Q: The target is a dinitrogenase iron-molybdenum cofactor biosynthesis domain-containing protein from Desulfurobacteriaceae: MRIAVPVNEDNGLDSTICEHFGHAPYFAIIDVEGESINLSIFPNPAVEHAAGQIPRMLAEKGVNMIIASRMGEKAKLFFKQFGIEAVTGASGTLKDIISRITA

The starting antibody Fv is: VH: EVQLLESGGGVVQPGGSLRLSCAASGFWIRFQKMNWVRQAPGRGLEWVSAIGALGGPTYYADSVKGRFTISRDNSKNTLYLQMNSLRAEDTAVYYCAKLFRIVRVMGNPVPNAYWGQGTLVTVSS VL: DIVMTQSPLSLPVTPGEPASISCRSSQSLLDSKGNNRLDWYLQKPGQSPQLLIYLASNRFSGVPDRFSGSGSGTDFTLKISRVEAEDVGVYYCMQDLEYPVTFGQGTRLEIK

This is the structural model for those sequences.
């Protein structure tokens, strides 16, 4: 299972969720494999005005799910078209997200 | 602060049905293998059913196969046990449980286990 | 099914003295990673079960040092070095190596 989270900084578990995934300076990748969770963070390579670029980029990285603060319905449909489930309503840090996944 | 809260227990006649709910907080149920475990009055613990993470399979004890159905609703963060064709021997406190597992977060072990407080089901004439 | 057999089923203990509970499985509980898939639970009066020992020998968070687990394969032991009044309850061993998950019959620990 590969999960993307839009984040404001590259600060490991202390990175904060970016409210607008389209303007996120970074994406975190949370890899959930059996009983192991691993984290990596990379700069968002997408040009912010290109529609569909982020769903395609994440799909090419093998992402199955995006966890975000908020997302419009059109954006959710774009992610679904690329095989990515969108989970919204998340807030706080990557530590908070991982805690909700593992607890 | 993880919490599991069972509800839906009560008194029912033999052959009747009940649906138990387990509301989870502090974690996302979709990522967890979840279990129902029961305890008849004055008796030991008996595992009843499990549901796997992320659309994984369901499992049942032989004593309940064909009568009970485990499910979850990820949007409500809630686990369910539909109990049909109830018998006197199904009388028990039913616990919702996240049984022991260890998860390595960035290589660091994080052991966890959680149980709810239980809900009583009484099958009586 | 893996049968879990506990001994003794009733264990009266004088406060301050040690206690020992045995659990035997009908099959080896050793998994492919080398872990013994055996956990110990305590159910205090009127409470839900709480985890004490996981993977045969590891104390769960908040469990006092007087509790220890040992054993491998099919034979496992829970020891309490000095029993206290708060240790009263029913102790269960459990395996989750394979379905169905099974518990021992329980050992009732009481202060005599």
């Amino acid at each position: 299972m590969r999960i993307a989270v839009p984040v404001n900084e590259d600060n490991g578990l202390d990175s904060t969720i970016c409210e607008h995934f389209g303007h996120a300076p970074y994406f975190a990748i949370i890899d959930v494999e059996g009983e192991s969770i691993n984290l990596s963070i990379f700069p968002n390579p997408a040009v912010e005005h290109a529609a569909g670029q982020i769903p395609r980029m994440l799909a090419e990285k093998g992402v199955n799910m995006i966890i975000a603060s908020r997302m419009g319905e059109k954006a959710k449909l774009f992610f679904k078209q690329f095989g990515i489930e969108a989970v919204t309503g998340a807030s706080g840090t990557l530590k908070d997200i991982i805690s909700r996944i593992t607890a | 602060e993880v919490q599991l809260l069972e509800s839906g227990g009560g008194v029912v006649q033999p052959g009747g049905s009940l649906r138990l709910s387990c509301a989870a907080s502090g974690f996302w149920i979709r990522f967890q293998k979840m279990n129902w475990v029961r305890q008849a009055p004055g008796r030991g613990l008996e595992w009843v059913s499990a549901i796997g993470a992320l659309g994984g399979p369901t499992y049942y004890a032989d004593s309940v196969k064909g009568r009970f159905t485990i499910s979850r609703d990820n949007s409500k963060n809630t686990l369910y046990l539909q109990m049909n064709s109830l018998r006197a021997e199904d009388t028990a406190v039913y616990y919702c449980a996240k049984l022991f597992r260890i998860v390595r977060v960035m290589g660091n072990p994080v052991p966890n286990a959680y149980w709810g407080q239980g809900t009583l089901v009484t099958v009586s004439s | 099914d893996i049968v879990m057999t506990q001994s003794p089923l009733s264990l009266p203990v004088t406060p301050g003295e040690p206690a020992s509970i045995s659990c035997r499985s009908s099959q080896s509980l050793l998994d492919s990673k080398g872990n013994n898939r055996l956990d110990w639970y305590l159910q205090k009066p009127g409470q839900s079960p709480q985890l004490l020992i996981y993977l045969a020998s590891n104390r769960f968070s908040g469990v006092p040092d007087r509790f220890s687990g040992s054993g491998s394969g099919t034979d496992f032991t829970l020891k309490i070095s000095r029993v206290e009044a708060e240790d009263v309850g029913v102790y269960y061993c459990m395996q989750d190596l394979e379905y169905p998950v099974t518990f021992g019959q329980g050992t009732r620990l009481e202060i005599k």

Where do they meet?

A: Heavy-chain loop CDR-H1 covers a hydrophobic patch between the target's strands and its last helix, while CDR-H3 follows the strand around Ile37 and reaches the final residue, Ala103. HC and LC mark the antibody's heavy and light chains, each numbered sequentially; unmarked residues are the target's. All structures and outcomes here are model predictions, untested by experiment. Each variant is compared with the reference, the best design so far.

Q: How does binding move with phenylalanine in place of HC Arg104 and histidine in place of HC Tyr114, both in CDR-H3?

A: Up, by prediction, and both changes are kept. HC Phe104 retains arginine's backbone hydrogen bonds to Glu35 and Ile37 and adds packing against Glu35. HC His114 gives up tyrosine's contact with Ala103, so the phenylalanine is the likelier contributor, though neither is tried alone.

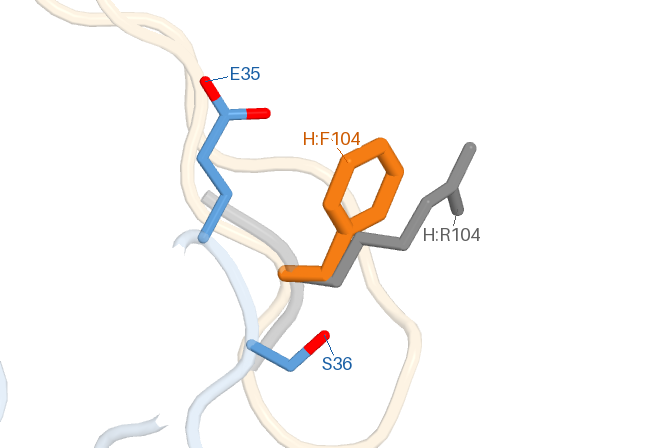
Phenylalanine in place of HC Arg104 near Glu35 and Ser36, with the old side chain gray, the new one orange and target residues blue. The close-ups each come from a single predicted structure, whose polar contacts are dashed; a bond that most other predictions lack is treated as absent in the text.

Q: Would tyrosine in place of HC Trp28, aspartate in place of HC Arg30 and methionine in place of HC Leu54 hurt the grip?

A: Yes, predicted binding weakens sharply, and no reliable pose emerges. In CDR-H1, the tryptophan lies against Ile67, Ile97, Arg100 and Ile101, and the arginine pairs with Glu85; in CDR-H2, the leucine touches Met1. A smaller ring and an acid facing Glu85 are both plausible costs.

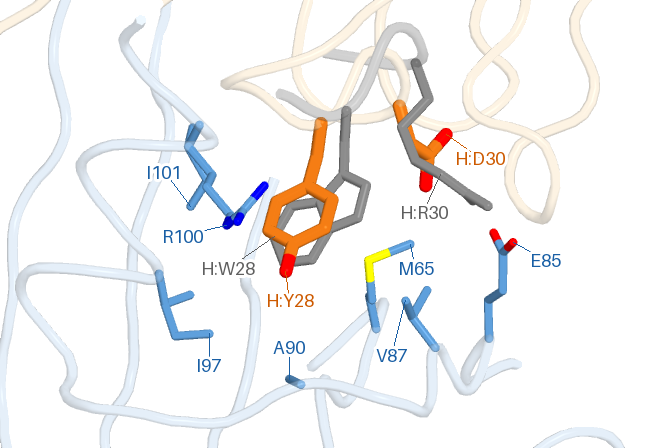
Tyrosine in place of HC Trp28 and aspartate in place of HC Arg30, with Glu85, Ile97 and Ile101.

Q: Is it an upgrade to put phenylalanine in place of HC Gly26, tyrosine in place of HC Phe31, alanine in place of HC Val103 and tryptophan in place of HC Phe104?

A: No, it is a large predicted downgrade, with no dependable pose. HC Gly26 only grazes the target, but HC Phe31 sits among Ile3, Met65 and Ile101, where a hydroxyl may be unwelcome. Alanine could lose valine's packing on Ile37 and Thr102, and tryptophan adds bulk beside Glu35.

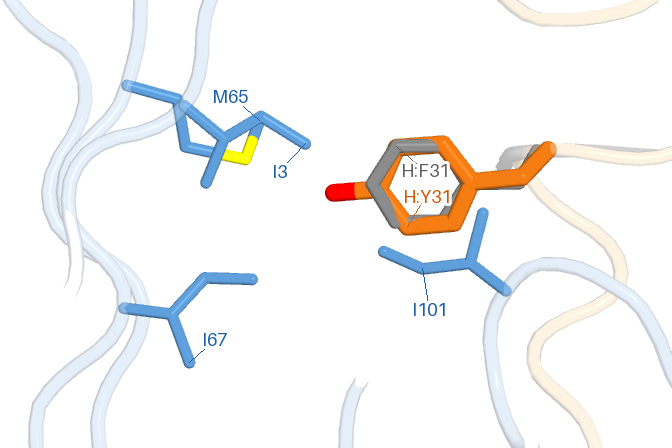
Tyrosine in place of HC Phe31, with Ile3, Met65 and Ile101.

Q: What about binding with histidine in place of HC Gln32, arginine in place of HC Ile102 and threonine in place of HC Asn112?

A: It is predicted to rise, and all three join the reference. HC Arg102 turns a glancing contact with Glu35 into a salt bridge. HC His32 keeps the hydrogen bond to Ile101's backbone, loses one to Ala103 and packs against Thr102. HC Thr112 still touches Ala103 and adds a bond to Thr102's backbone, plausibly helping to secure the helix end.

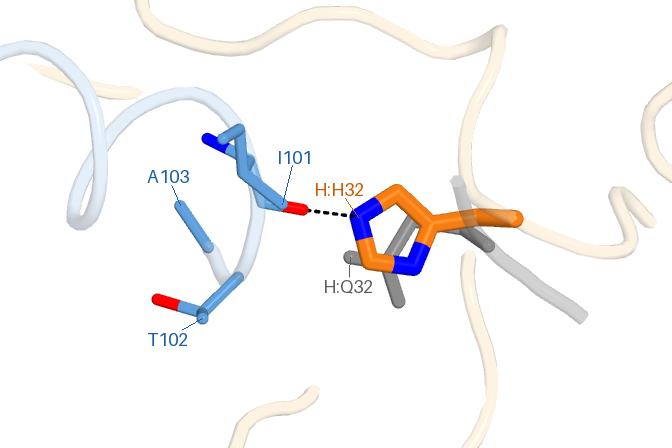
Histidine in place of HC Gln32, with Ile101, Thr102 and Ala103.

Q: Would the grip suffer with phenylalanine in place of HC Gly26, isoleucine in place of HC Phe27 and leucine in place of LC Lys33?

A: Yes, it is expected to weaken. HC Phe26 makes no more contact than glycine, and HC Ile27 keeps Ala103 but loses Arg100. In CDR-L1, leucine cannot replace lysine's salt bridge to Glu35.

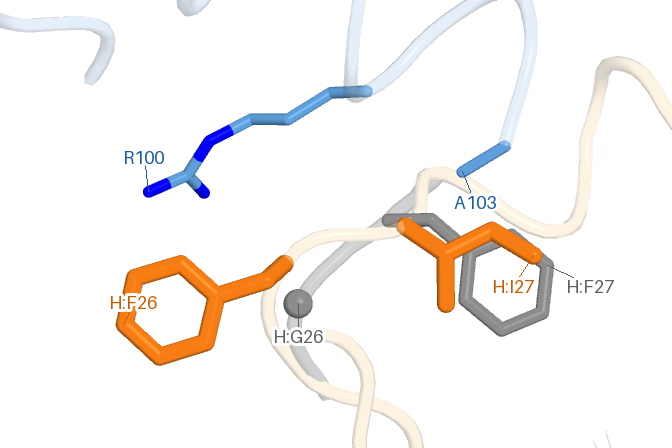
Isoleucine in place of HC Phe27 and phenylalanine in place of HC Gly26, with Arg100 and Ala103.

Q: Does the reference improve with phenylalanine in place of HC Arg30, alanine in place of HC Phe31, glutamate in place of HC Lys33 and valine in place of HC Pro111?

A: Yes, it is a predicted upgrade, and all four carry forward. HC Phe30 trades the Glu85 salt bridge for packing against Met1, Ile3, Met65, Ile67 and Val87. It takes over much of the surface HC Phe31 covered, so the small alanine may make room. Framework residue HC Asn74 now hydrogen-bonds to Glu85. HC positions 33 and 111 make no lasting contact before or after.

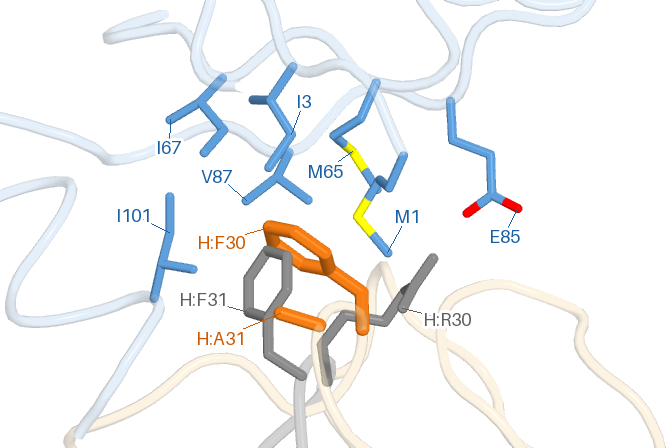
Phenylalanine in place of HC Arg30 and alanine in place of HC Phe31, with Ile3, Met65, Glu85 and Val87.

Q: Where does binding go with isoleucine in place of HC Trp28 and aspartate in place of HC Met106?

A: Far down, the model predicts. HC Ile28 holds on to Arg100 but loses Ile67, Val87, Ala90, Ile97 and Ile101, apparently too small to span that patch. In CDR-H3, HC Asp106 loses methionine's packing on Leu13 and its backbone bond to Ile37.

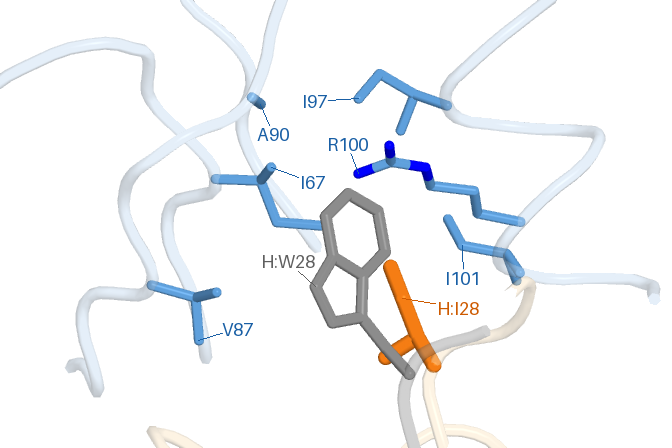
Isoleucine in place of HC Trp28, with Ile67, Val87, Ile97 and Ile101.

Q: Would aspartate in place of HC Phe30, isoleucine in place of HC Leu54 and proline in place of HC Phe104 loosen the hold?

A: Yes, greatly, by prediction, and the pose becomes uncertain. Aspartate would bring charge to the phenylalanine's hydrophobic seat. Proline lacks a backbone NH, which could disrupt the pairing with Glu35 and Ile37. What becomes of HC Leu54's contact with Asn64 is unclear.

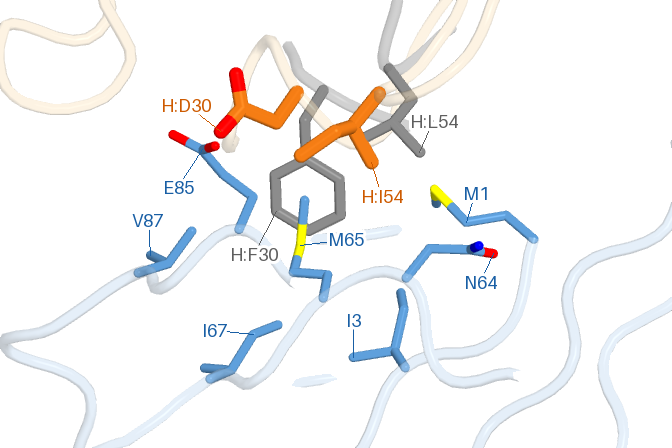
Aspartate in place of HC Phe30 and isoleucine in place of HC Leu54, with Asn64, Met65 and Glu85.

Q: Is it a step up to have asparagine in place of HC His32, phenylalanine in place of HC Arg101, aspartate in place of HC Met106 and tyrosine in place of HC His114?

A: No, predicted binding steps down. Each change removes a hydrogen bond to target backbone: at Ile101, Gly34, Ile37 and Ala103, respectively, the last being one HC His114 makes in the current reference. HC Asp106 also only brushes Leu13.

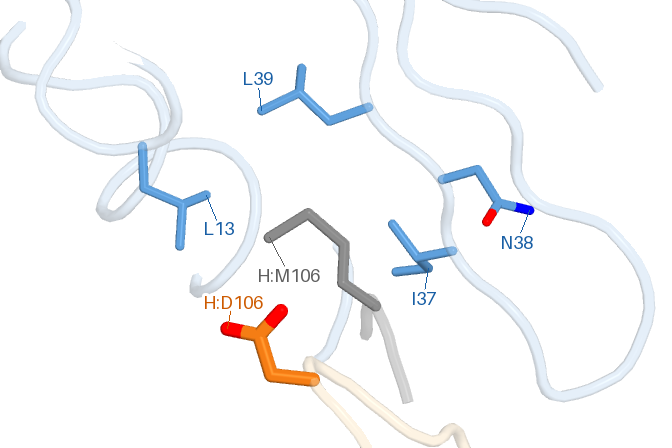
Aspartate in place of HC Met106, with Leu13, Ile37 and Leu39.

Q: How does binding fare with leucine in place of HC Phe27, serine in place of HC Phe30 and histidine in place of HC Val110?

A: It drops steeply in the prediction. HC Leu27 still packs on Ala103, and HC position 110 loses only a faint touch on Thr102. The likelier cause is HC Ser30, which leaves the strand patch largely uncovered. Nearby, HC Trp28 loses its backbone bond to Arg100.

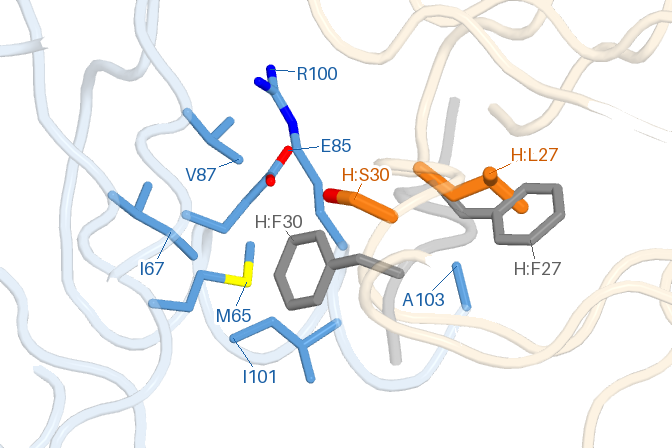
Serine in place of HC Phe30 and leucine in place of HC Phe27, with Met65, Val87 and Ala103.

Q: Would tyrosine in place of HC Phe30, with leucine in place of each of HC Phe104, HC Thr112 and HC His114, hurt the grip?

A: Yes, the expected loss is large, and no convincing pose remains. Leucine side chains cannot hydrogen-bond to the backbone of Thr102 and Ala103 as threonine and histidine do. Tyrosine brings a hydroxyl to a hydrophobic patch, and the ring against Glu35 is gone. The blame cannot be apportioned.

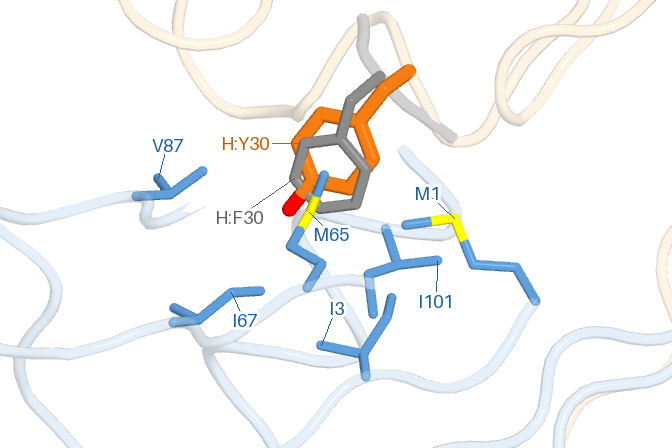
Tyrosine in place of HC Phe30, with Ile3, Met65, Ile67 and Val87.

Q: Are isoleucine in place of HC Trp28, tyrosine in place of HC Phe30, proline in place of HC Leu54 and asparagine in place of HC Met106 an upgrade?

A: No, they are a major predicted downgrade. HC Ile28 packs only on Arg100 and Ile101, while HC Tyr30 picks up Asn64 but loses Ile67 and Val87, so neither covers those two strand residues. HC Pro54 leaves Asn64, and HC Asn106 keeps the Ile37 backbone bond but loses Leu13.

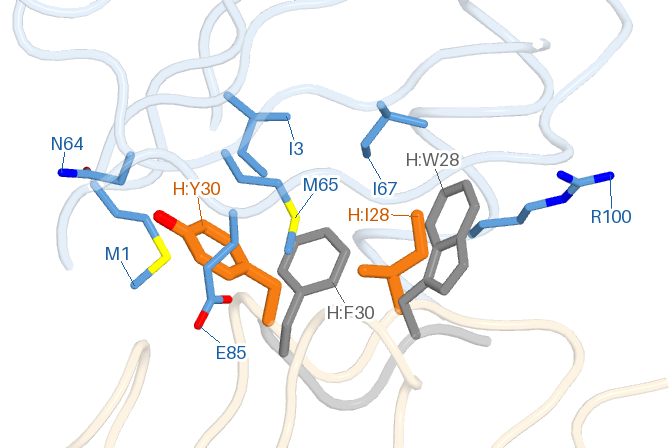
Tyrosine in place of HC Phe30 and isoleucine in place of HC Trp28, with Asn64, Ile67 and Arg100.

Q: Which way does binding go with aspartate in place of HC Phe27 and lysine in place of HC Arg102?

A: Down, as modelled. HC Asp27 keeps Ala103 and gains contact with Arg100, though no salt bridge. HC Lys102 retains the positive charge yet loses the bridge to Glu35, suggesting that arginine's reach and shape matter.

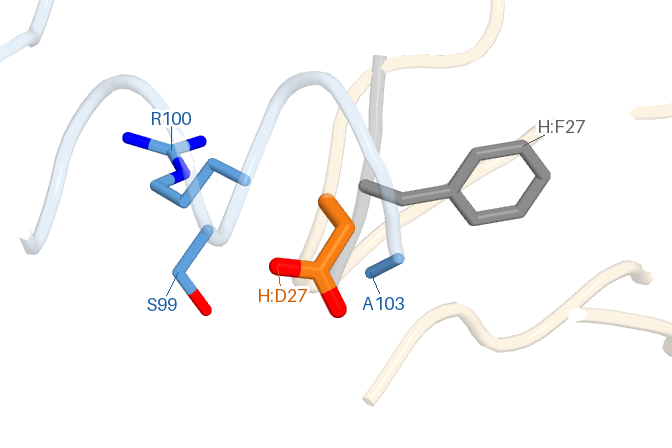
Aspartate in place of HC Phe27, with Arg100 and Ala103.

Q: Would valine in place of HC His32, methionine in place of HC Lys98, asparagine in place of HC Arg101 and isoleucine in place of HC Met106 weaken the hold?

A: Yes, in the prediction. The first two forfeit hydrogen bonds to the backbone of Ile101, Thr102 and Ala103, and HC Asn101 bonds to Thr102 instead of Gly34. HC Ile106 preserves methionine's contacts and adds Leu39, so it may be tolerated. Elsewhere, HC Phe30 loses much of its packing.

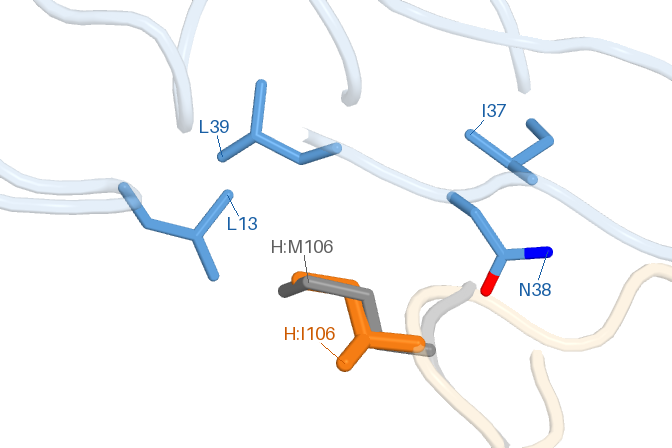
Isoleucine in place of HC Met106, with Leu13, Ile37 and Leu39.

Q: Do phenylalanine in place of HC Trp28, arginine in place of HC Phe104 and asparagine in place of HC Met106 beat the reference?

A: No, predicted binding falls. HC Phe28 keeps much of tryptophan's footprint but misses Ala90 and Ile97. HC Arg104 retains its backbone bonds without packing on Glu35, and HC Asn106 loses the Ile37 bond and most contact with Leu13. The LC Lys33 salt bridge also disappears.

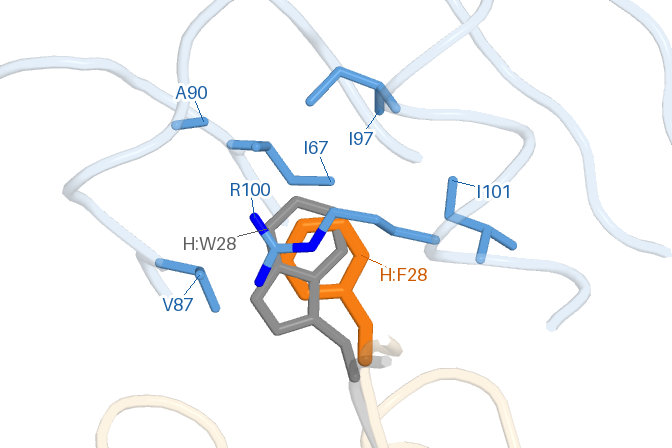
Phenylalanine in place of HC Trp28, with Val87, Ala90, Ile97 and Ile101.

Q: And binding with methionine in place of HC Lys98, aspartate in place of HC Arg102 and threonine in place of LC Lys33?

A: Sharply down, by prediction. Both salt bridges to Glu35 vanish, and the new aspartate probably repels it. HC Met98 cannot make lysine's hydrogen bonds to the backbone of Thr102 and Ala103.

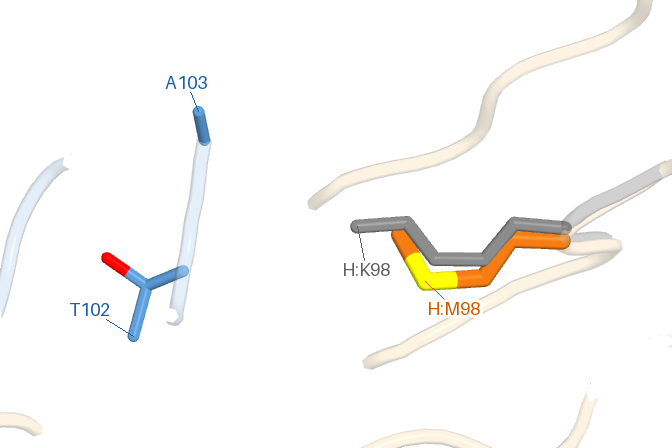
Methionine in place of HC Lys98, with Thr102 and Ala103.

Q: Which design comes out best?

A: The one combining HC Phe30, Ala31, His32, Glu33, Arg102, Phe104, Val111, Thr112 and His114. Its predicted binding is far better than the start's, and its interface is modelled with confidence.

Its sequence is: VH: EVQLLESGGGVVQPGGSLRLSCAASGFWIFAHEMNWVRQAPGRGLEWVSAIGALGGPTYYADSVKGRFTISRDNSKNTLYLQMNSLRAEDTAVYYCAKLFRRVFVMGNPVVTAHWGQGTLVTVSS VL: DIVMTQSPLSLPVTPGEPASISCRSSQSLLDSKGNNRLDWYLQKPGQSPQLLIYLASNRFSGVPDRFSGSGSGTDFTLKISRVEAEDVGVYYCMQDLEYPVTFGQGTRLEIK

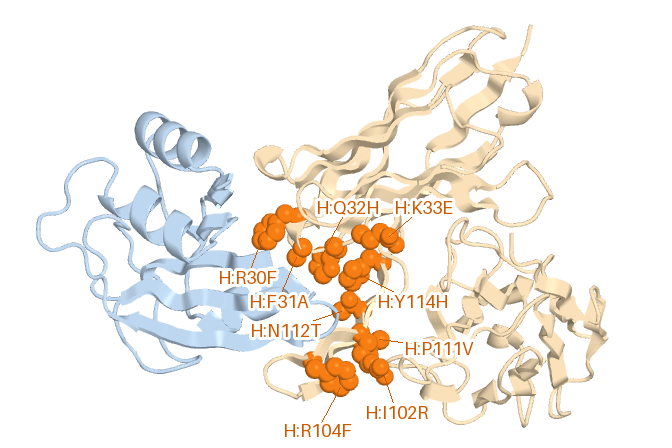
The final complex, with the target pale blue, the binder pale orange and side chains that differ from the start as orange spheres.

Q: What does this target want from a binder?

A: The predictions favor two aromatic anchors: HC Trp28 spanning the strands and helix, and HC Phe30 over Ile3, Met65, Ile67 and Val87, with a small neighbor at HC position 31. They favor hydrogen-bond donors for the backbone of Ile101 to Ala103, supplied by HC His32, Lys98, Thr112 and His114. Around Glu35, they favor positive charge from HC Arg102 and LC Lys33, with HC Phe104 and a hydrophobic residue at HC position 106 pairing along the target's backbone.

Because the changes come in groups, individual roles remain inferences. The pattern argues against shrinking either anchor or making it more polar, placing acids near Glu35 or Leu13, and swapping the helix-end donors for nonpolar side chains.